Interviewer: What is the target?

Designer: A bacterial DUF1454 domain-containing protein, or possibly one domain of it.

Interviewer: The target sequence is: MNAVKKTALAALTAGCTLLPVTPVAAGDAVLIPIPCPPETLWLQADAPAFGITIPVMREQFNRNNPSLPLREYKVVASNDITASYLRAATRISPYIYSSAILERDSEKIKSLQLTLLPGADSAAEKTNRALMLAYIKALIIQFEPTLNKNNIDAALSRALATDFKTGTYASQFGALRYLLVVDDKNGVTFAIEPIKLSLSNSDTAQ

The starting binder, a nanobody numbered sequentially along its chain, is: QVQLVESGGGLVQAGGSLRLSCAASGSISSINSLGWYRQAPGKQRELVAAIFSRGSTQYADSVKGRFTLSRDNAKNTVYLQMNSLKPEDTAVYYCNVLFYAAYWGQGTQVTVSS

In silico complex, binder last:
């Protein structure tokens, strides 16, 4: 039991398992279902954070994306009284909000999230989905500026064409983990999170 | 088990007022951050008003100036005062925790007649 725990620590908290990372070009990343609540990933003792805070990220994002503003984030409470983290959030529209999981002491970002509220199939929902995708693309470019933009567009188009069932889906490539959480009751949440990089001399796994 | 229970809905004429309540029960010591949402049939659920843990508020443009949030910590309740109601405000109104939804309640129906 103990040796298996160490080998799968990043994947095995409360039944969470990450599939082995396969070599994948950045444009070929695929969202794979995972069996666990997404919060288990940033609750791990050695879970990384981005090296920036919300005010720094927001200033950079707004300068680079004037048509997709992020308003000031405000701290919200967590039901988990043992949490070593803070949650902050901001409204993008009546249908879309952003939230962030922050290290309690440094307030550096552990997870940056966008949520689209649940809705009926309508023209208004299509417009709101397009706005969320625009924010998703802008966030990916902000945190991985070396990715080919055509590959990002291809990945987003592929995700749009996919009929995701209720569940949590993950993709890991480069320095980032991407999550999609689909829930008929709660809507759809996209998250972007750092991963712990191995500093090997080959870096062929990327 | 903690539940958020919406109440205070009803039928009202355009221009009228209603006050909605969101009460927490169970083990949560206080409602710290809460959003009021609404959904009309065939429409997407939308955030209408939010109150954050430090007491600041945000409102959708469609309700700004007409709706006001307030909190009563002694009753562990958040109120949504809705004034100058319009037929477009007709919906089921829900309250929920802002940054992760544990559970949607049944909501409370608000119907504004012209």

Where is the site?

Designer: It spans target strands carrying Lys74 to Ala77, Arg87, Arg91 and Tyr97, plus nearby loops and helices. The structures and effects we discuss are a model's predictions, unverified by measurement.

Interviewer: Suppose the binder gets F52L and F99S. What happens to binding?

Designer: Predicted binding decreases sharply. Phe52 in CDR2 rests against the target's Lys74 and Val76. Phe99 in CDR3 also touches Val76, and its backbone hydrogen-bonds to Arg87. The variant has no reliable pose, perhaps because both rings around Val76 are gone.

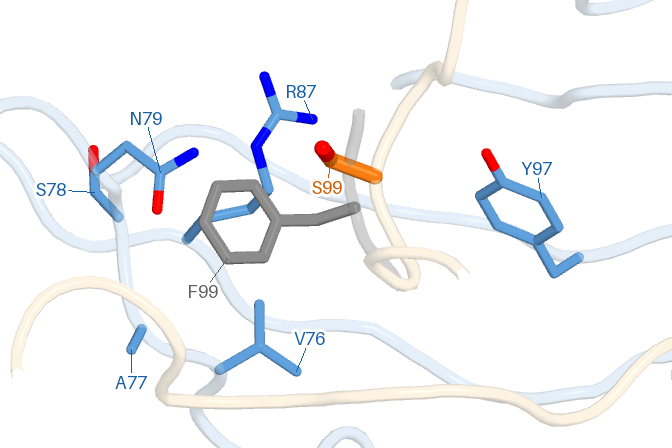
F99S on the earlier pose near target Val76 and Arg87, with the old side chain gray, the new orange and target residues blue. Dashes in these pictures mark polar contacts in a single prediction; only those that persist from model to model count as bonds in the text.

Interviewer: Might the S33V and S53F variant be expected to bind more poorly?

Designer: Yes, much poorer binding is expected. Ser33 in CDR1 touches the target's Val76 and hydrogen-bonds to the Ala77 backbone, while Ser53 in CDR2 bonds to the Val75 backbone. Neither replacement has a hydroxyl, but without a settled pose, the cause is unclear.

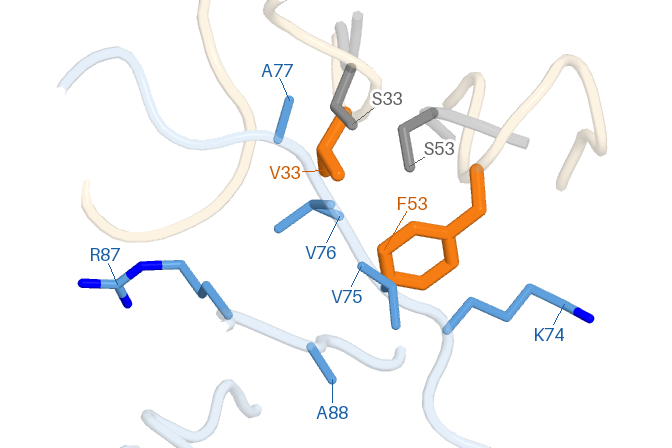
S33V and S53F on the earlier pose, beside target Val75, Val76 and Ala77.

Interviewer: What do N32I and F99H do to binding?

Designer: They greatly weaken predicted binding. Asn32 in CDR1 only grazes the target's Ala77. Histidine keeps a ring at 99, but a smaller, more polar one that may suit Val76 less. The model cannot place this variant confidently.

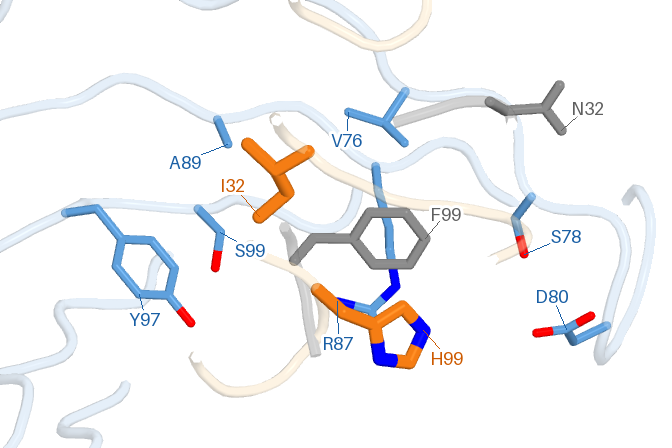
N32I and F99H, with target Val76, Arg87 and Tyr97.

Interviewer: Is binding better after L34V, F99G and A102N, or not?

Designer: It is predicted to be far worse, with no dependable pose. The binder's Leu34 in CDR1 and Ala102 in CDR3 have no steady target contacts to lose. Glycine removes the ring at 99 and may loosen the loop, though any of these swaps could contribute.

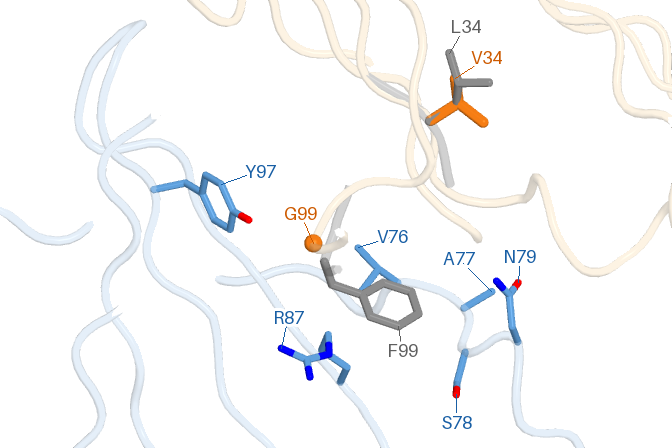
L34V and F99G on the earlier pose, with target Val76 and Arg87.

Interviewer: Say we introduce S53I and A102G. What happens?

Designer: Predicted binding increases greatly, making this the best design so far. Ile53 trades serine's hydrogen bond for packing against the target's Val75 and Val76, a plausible match of hydrophobic side chains. Gly102 just brushes Asn186. Elsewhere, the binder's Phe99 gains contact with Arg91, while Leu98 loses its packing against Val76. Both swaps carry forward, and their shares of the gain are unknown.

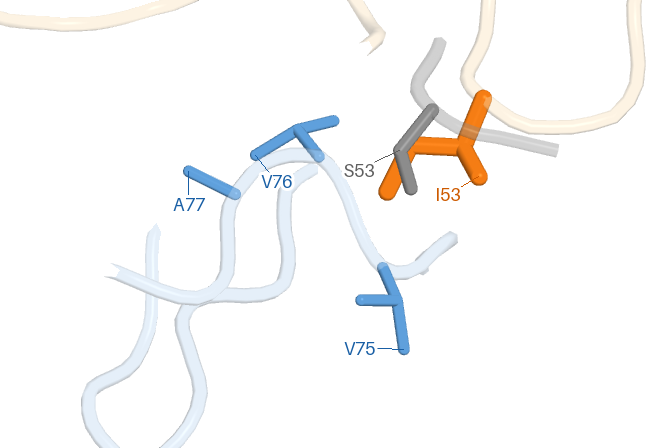
S53I beside target Val75, Val76 and Ala77.

Interviewer: Might adding S30D, F52L and I53S be expected to weaken binding?

Designer: Yes, it should be far weaker than for the best design so far. Ser30 in CDR1 has no steady target contact, but the other swaps shrink the CDR2 side chains covering the target's Lys74 to Val76. That may be why no convincing pose emerges.

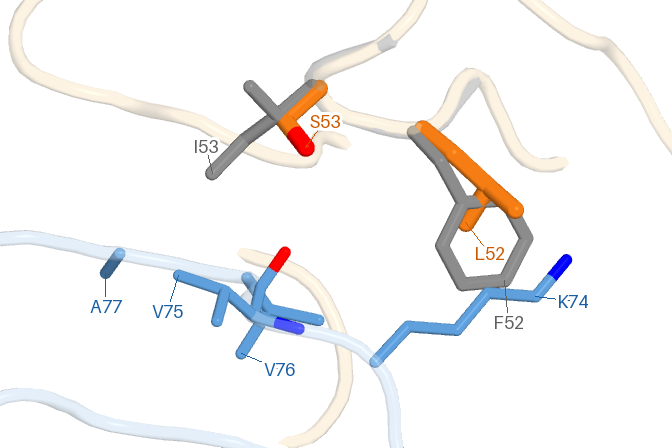
F52L and I53S on the earlier pose, along target Lys74 to Ala77.

Interviewer: What do F99L and A101G do?

Designer: They weaken modelled binding substantially, leaving the pose uncertain. Phe99 now lies against the target's Ala89, Thr90, Arg91 and Tyr97, which leucine may cover less well. Ala101 in CDR3 touches Asn186 and makes a backbone hydrogen bond to Tyr97. Glycine could keep that bond, but adds flexibility.

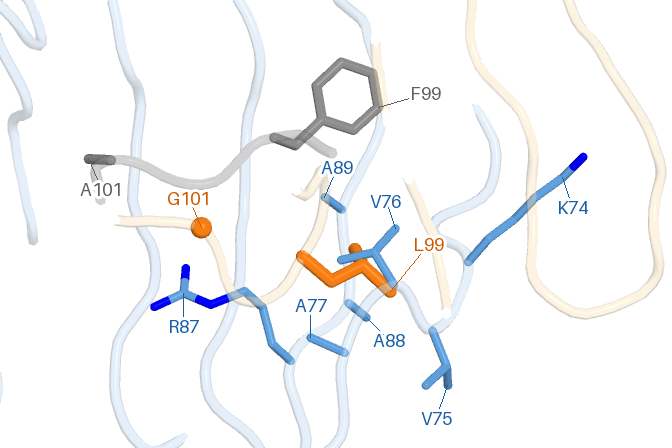
F99L and A101G on the earlier pose, with target Val76, Arg87 and Ala89.

Interviewer: Is binding better after N32M, S33Y and I53A, or not?

Designer: No, the prediction is much worse, and no trustworthy pose appears. The binder's Asn32 grazes the target's Val76, while Ser33 and Ile53 sit against it. Tyrosine might crowd that spot, and alanine offers little surface for packing.

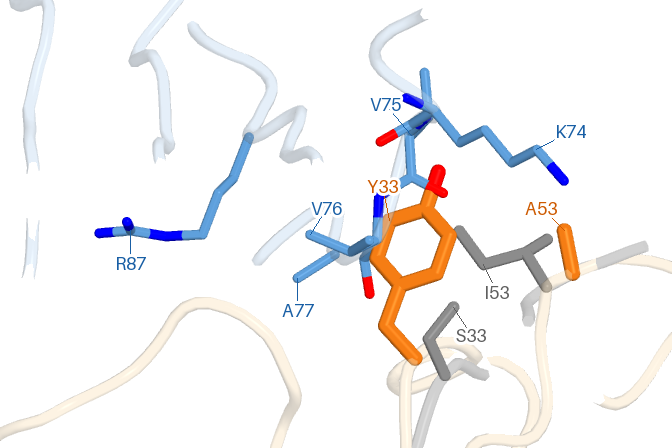
S33Y and I53A on the earlier pose, near target Val75 and Val76.

Interviewer: What happens with S30G and F99I?

Designer: Expected binding falls steeply, without a reliable pose. The binder's Ser30 has no lasting contact, though glycine could unsettle CDR1. Isoleucine is hydrophobic, but its branched shape may not replace a flat ring against the target's Arg91 and Tyr97.

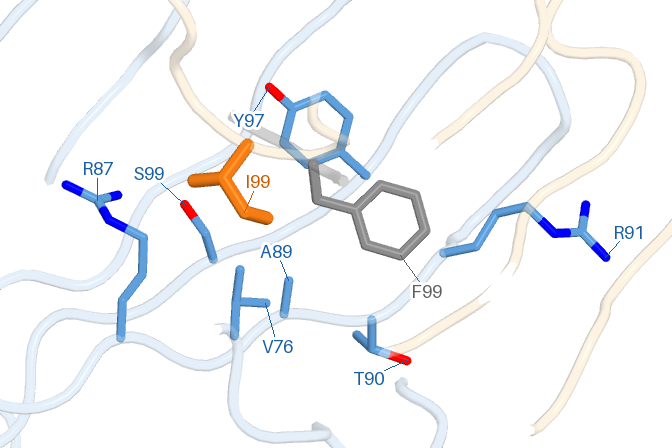
F99I near target Ala89, Arg91 and Tyr97.

Interviewer: Might the S30D and L98F variant bind more poorly?

Designer: Yes, far more poorly in the model, which finds no settled placement. The binder's Ser30 makes no steady contact, and Leu98 in CDR3 only skims the target's Val76. Those contacts don't explain the loss.

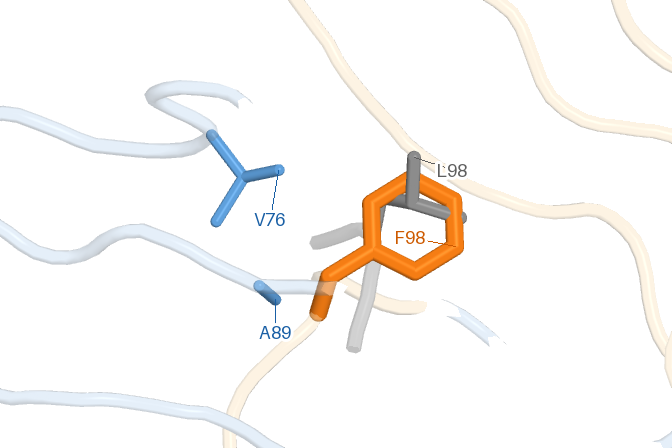
L98F on the earlier pose, near target Val76 and Ala89.

Interviewer: What do F52L, I53S and A101G do together?

Designer: They weaken computed binding severely, and the pose is unresolved. The binder gives up bulk against the target's Lys74 to Val76, along with the methyl group beside Asn186. Trimming both loops may leave too little support.

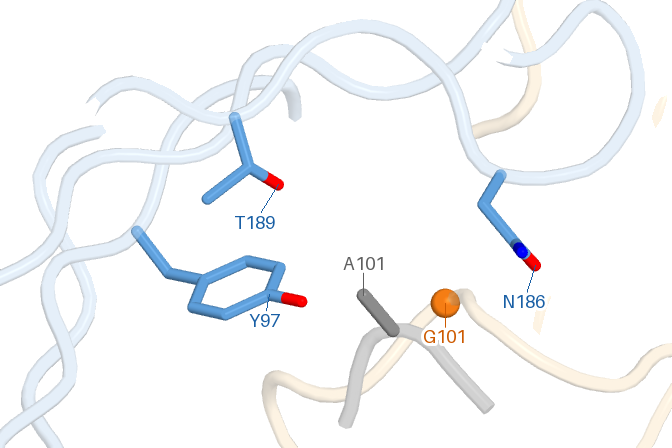
A101G on the earlier pose, with target Tyr97, Asn186 and Thr189.

Interviewer: Is binding better after F52V and I53L, or not?

Designer: No, it should be much worse. Both binder positions stay hydrophobic, yet no firm pose results. Valine has less reach toward the target's Lys74 and Val76, and leucine branches differently from isoleucine, so shape may matter here.

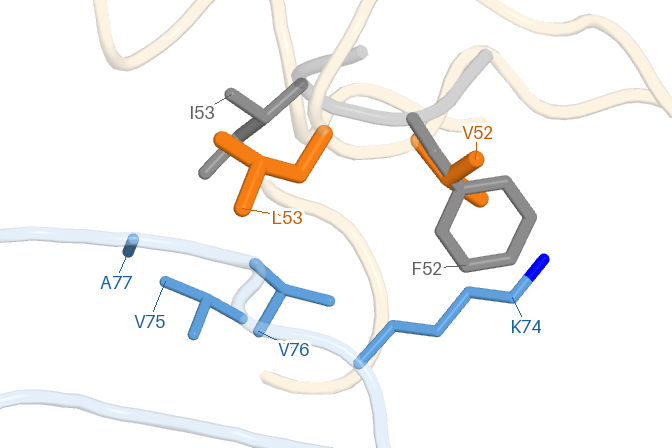
F52V and I53L on the earlier pose, along target Lys74 to Ala77.

Interviewer: Suppose we make F52L and G102Q. What happens?

Designer: Predicted binding drops markedly, with no credible pose. The binder again loses its ring against the target's Lys74 and Val76. Glutamine also adds bulk where Gly102 brushes Asn186, so either swap could be responsible.

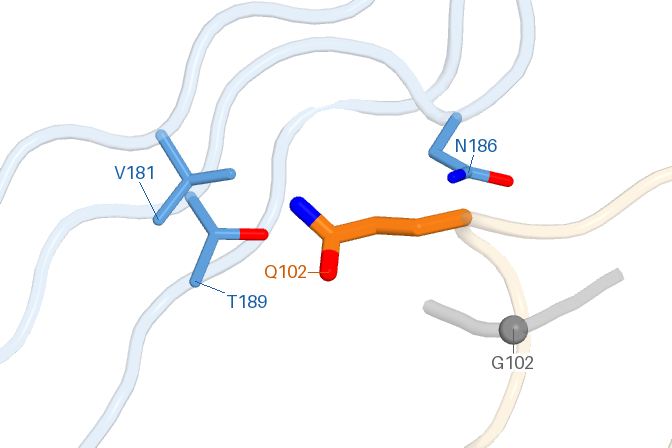
G102Q on the earlier pose, near target Val181, Asn186 and Thr189.

Interviewer: Might S30D, I53S and F99G be expected to give poorer binding?

Designer: Yes, far poorer binding is expected, and placement is uncertain. Besides adding charge to CDR1, this removes Ile53's hydrophobic bulk against the target's valines and Phe99's ring against Arg91 and Tyr97. Those losses plausibly compound.

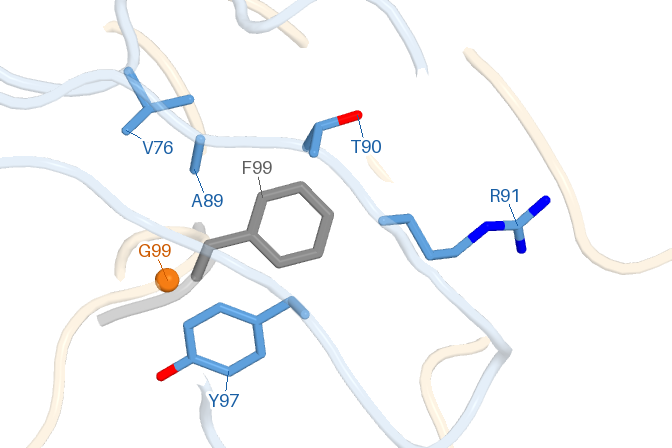
F99G on the earlier pose, near target Ala89, Arg91 and Tyr97.

Interviewer: What do S33T and I53L do?

Designer: They weaken predicted binding greatly, leaving no dependable pose. Both swaps are conservative, but the binder's Ser33 and Ile53 both touch the target's Val76. That spot may tolerate little extra bulk or altered branching.

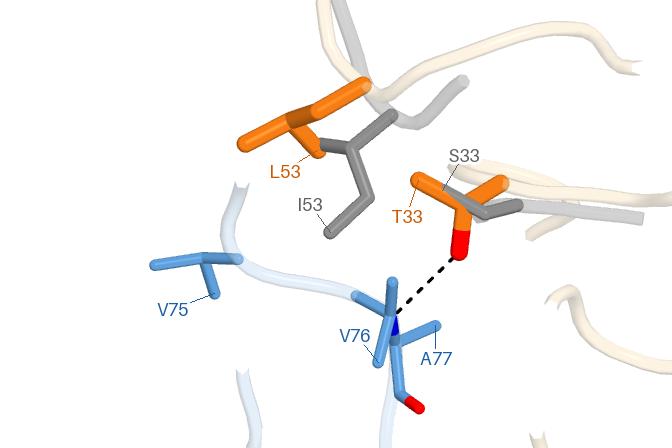
S33T and I53L beside target Val75, Val76 and Ala77.

Interviewer: Is binding better after N32T, Q58D and F99D, or not?

Designer: Yes, the model predicts it to be far better, and all three swaps carry forward. In CDR2, Gln58 only grazes the target's Lys74 and Arg91, whereas Asp58 forms salt bridges with Arg71 and Arg91. Asp99 gives up the ring's packing for a salt bridge with Arg87 and a backbone hydrogen bond to Tyr97. Thr32 loses asparagine's faint touch on Val76.

Elsewhere, the binder's Leu47 gains packing against Arg91 and Tyr97, and Ile53 gains a backbone hydrogen bond with Val75. Its Tyr100 stops packing against Arg87, as does Trp104 against Asn186. Matching acids to arginines probably helps, and could explain why aspartate fits at 99 when the other replacements fare poorly, but no swap is isolated.

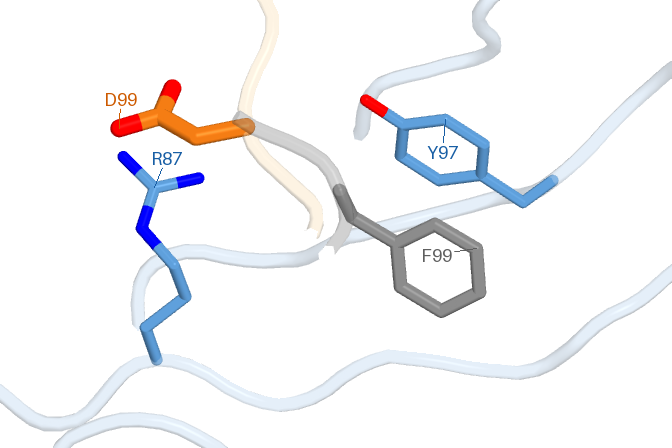
F99D near target Arg87 and Tyr97, with the old binder laid onto the new pose.

Interviewer: Which design is best overall?

Designer: That one, carrying N32T, S53I, Q58D, F99D and A102G. It has a confidently modelled interface and is predicted to bind far better than the start.

Its sequence is: QVQLVESGGGLVQAGGSLRLSCAASGSISSITSLGWYRQAPGKQRELVAAIFIRGSTDYADSVKGRFTLSRDNAKNTVYLQMNSLKPEDTAVYYCNVLDYAGYWGQGTQVTVSS

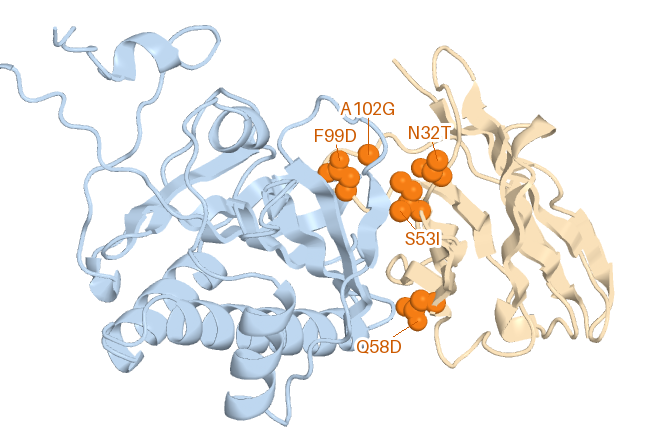
The final complex, with the target pale blue, the binder pale orange and side chains differing from the start as orange spheres.

Interviewer: What does this target want from a binder?

Designer: The predictions favor aromatic Phe52 and branched, hydrophobic Ile53 along the target's Lys74 to Ala77, with small Ser33 beside Val76. They favor acids at binder positions 58 and 99, facing Arg71, Arg91 and Arg87. In CDR3, Leu98 lies against Ala89 and Tyr97, Tyr100 packs against Pro38 and hydrogen-bonds to Glu39, and Gly102 bonds to Asn186 through its backbone.

The framework also carries the interface, though no variant changes it. The binder's Tyr37 and Gln44 to Leu47 meet the target's loops around Pro94 and Pro118, while Trp104 meets Lys185 and Asn186.

The predictions disfavor shrinking binder position 52, enlarging 33, replacing Ile53 with leucine or something small, and putting serine, histidine, glycine, leucine or isoleucine at 99. Every variant combines swaps, so these preferences are inferred from combinations.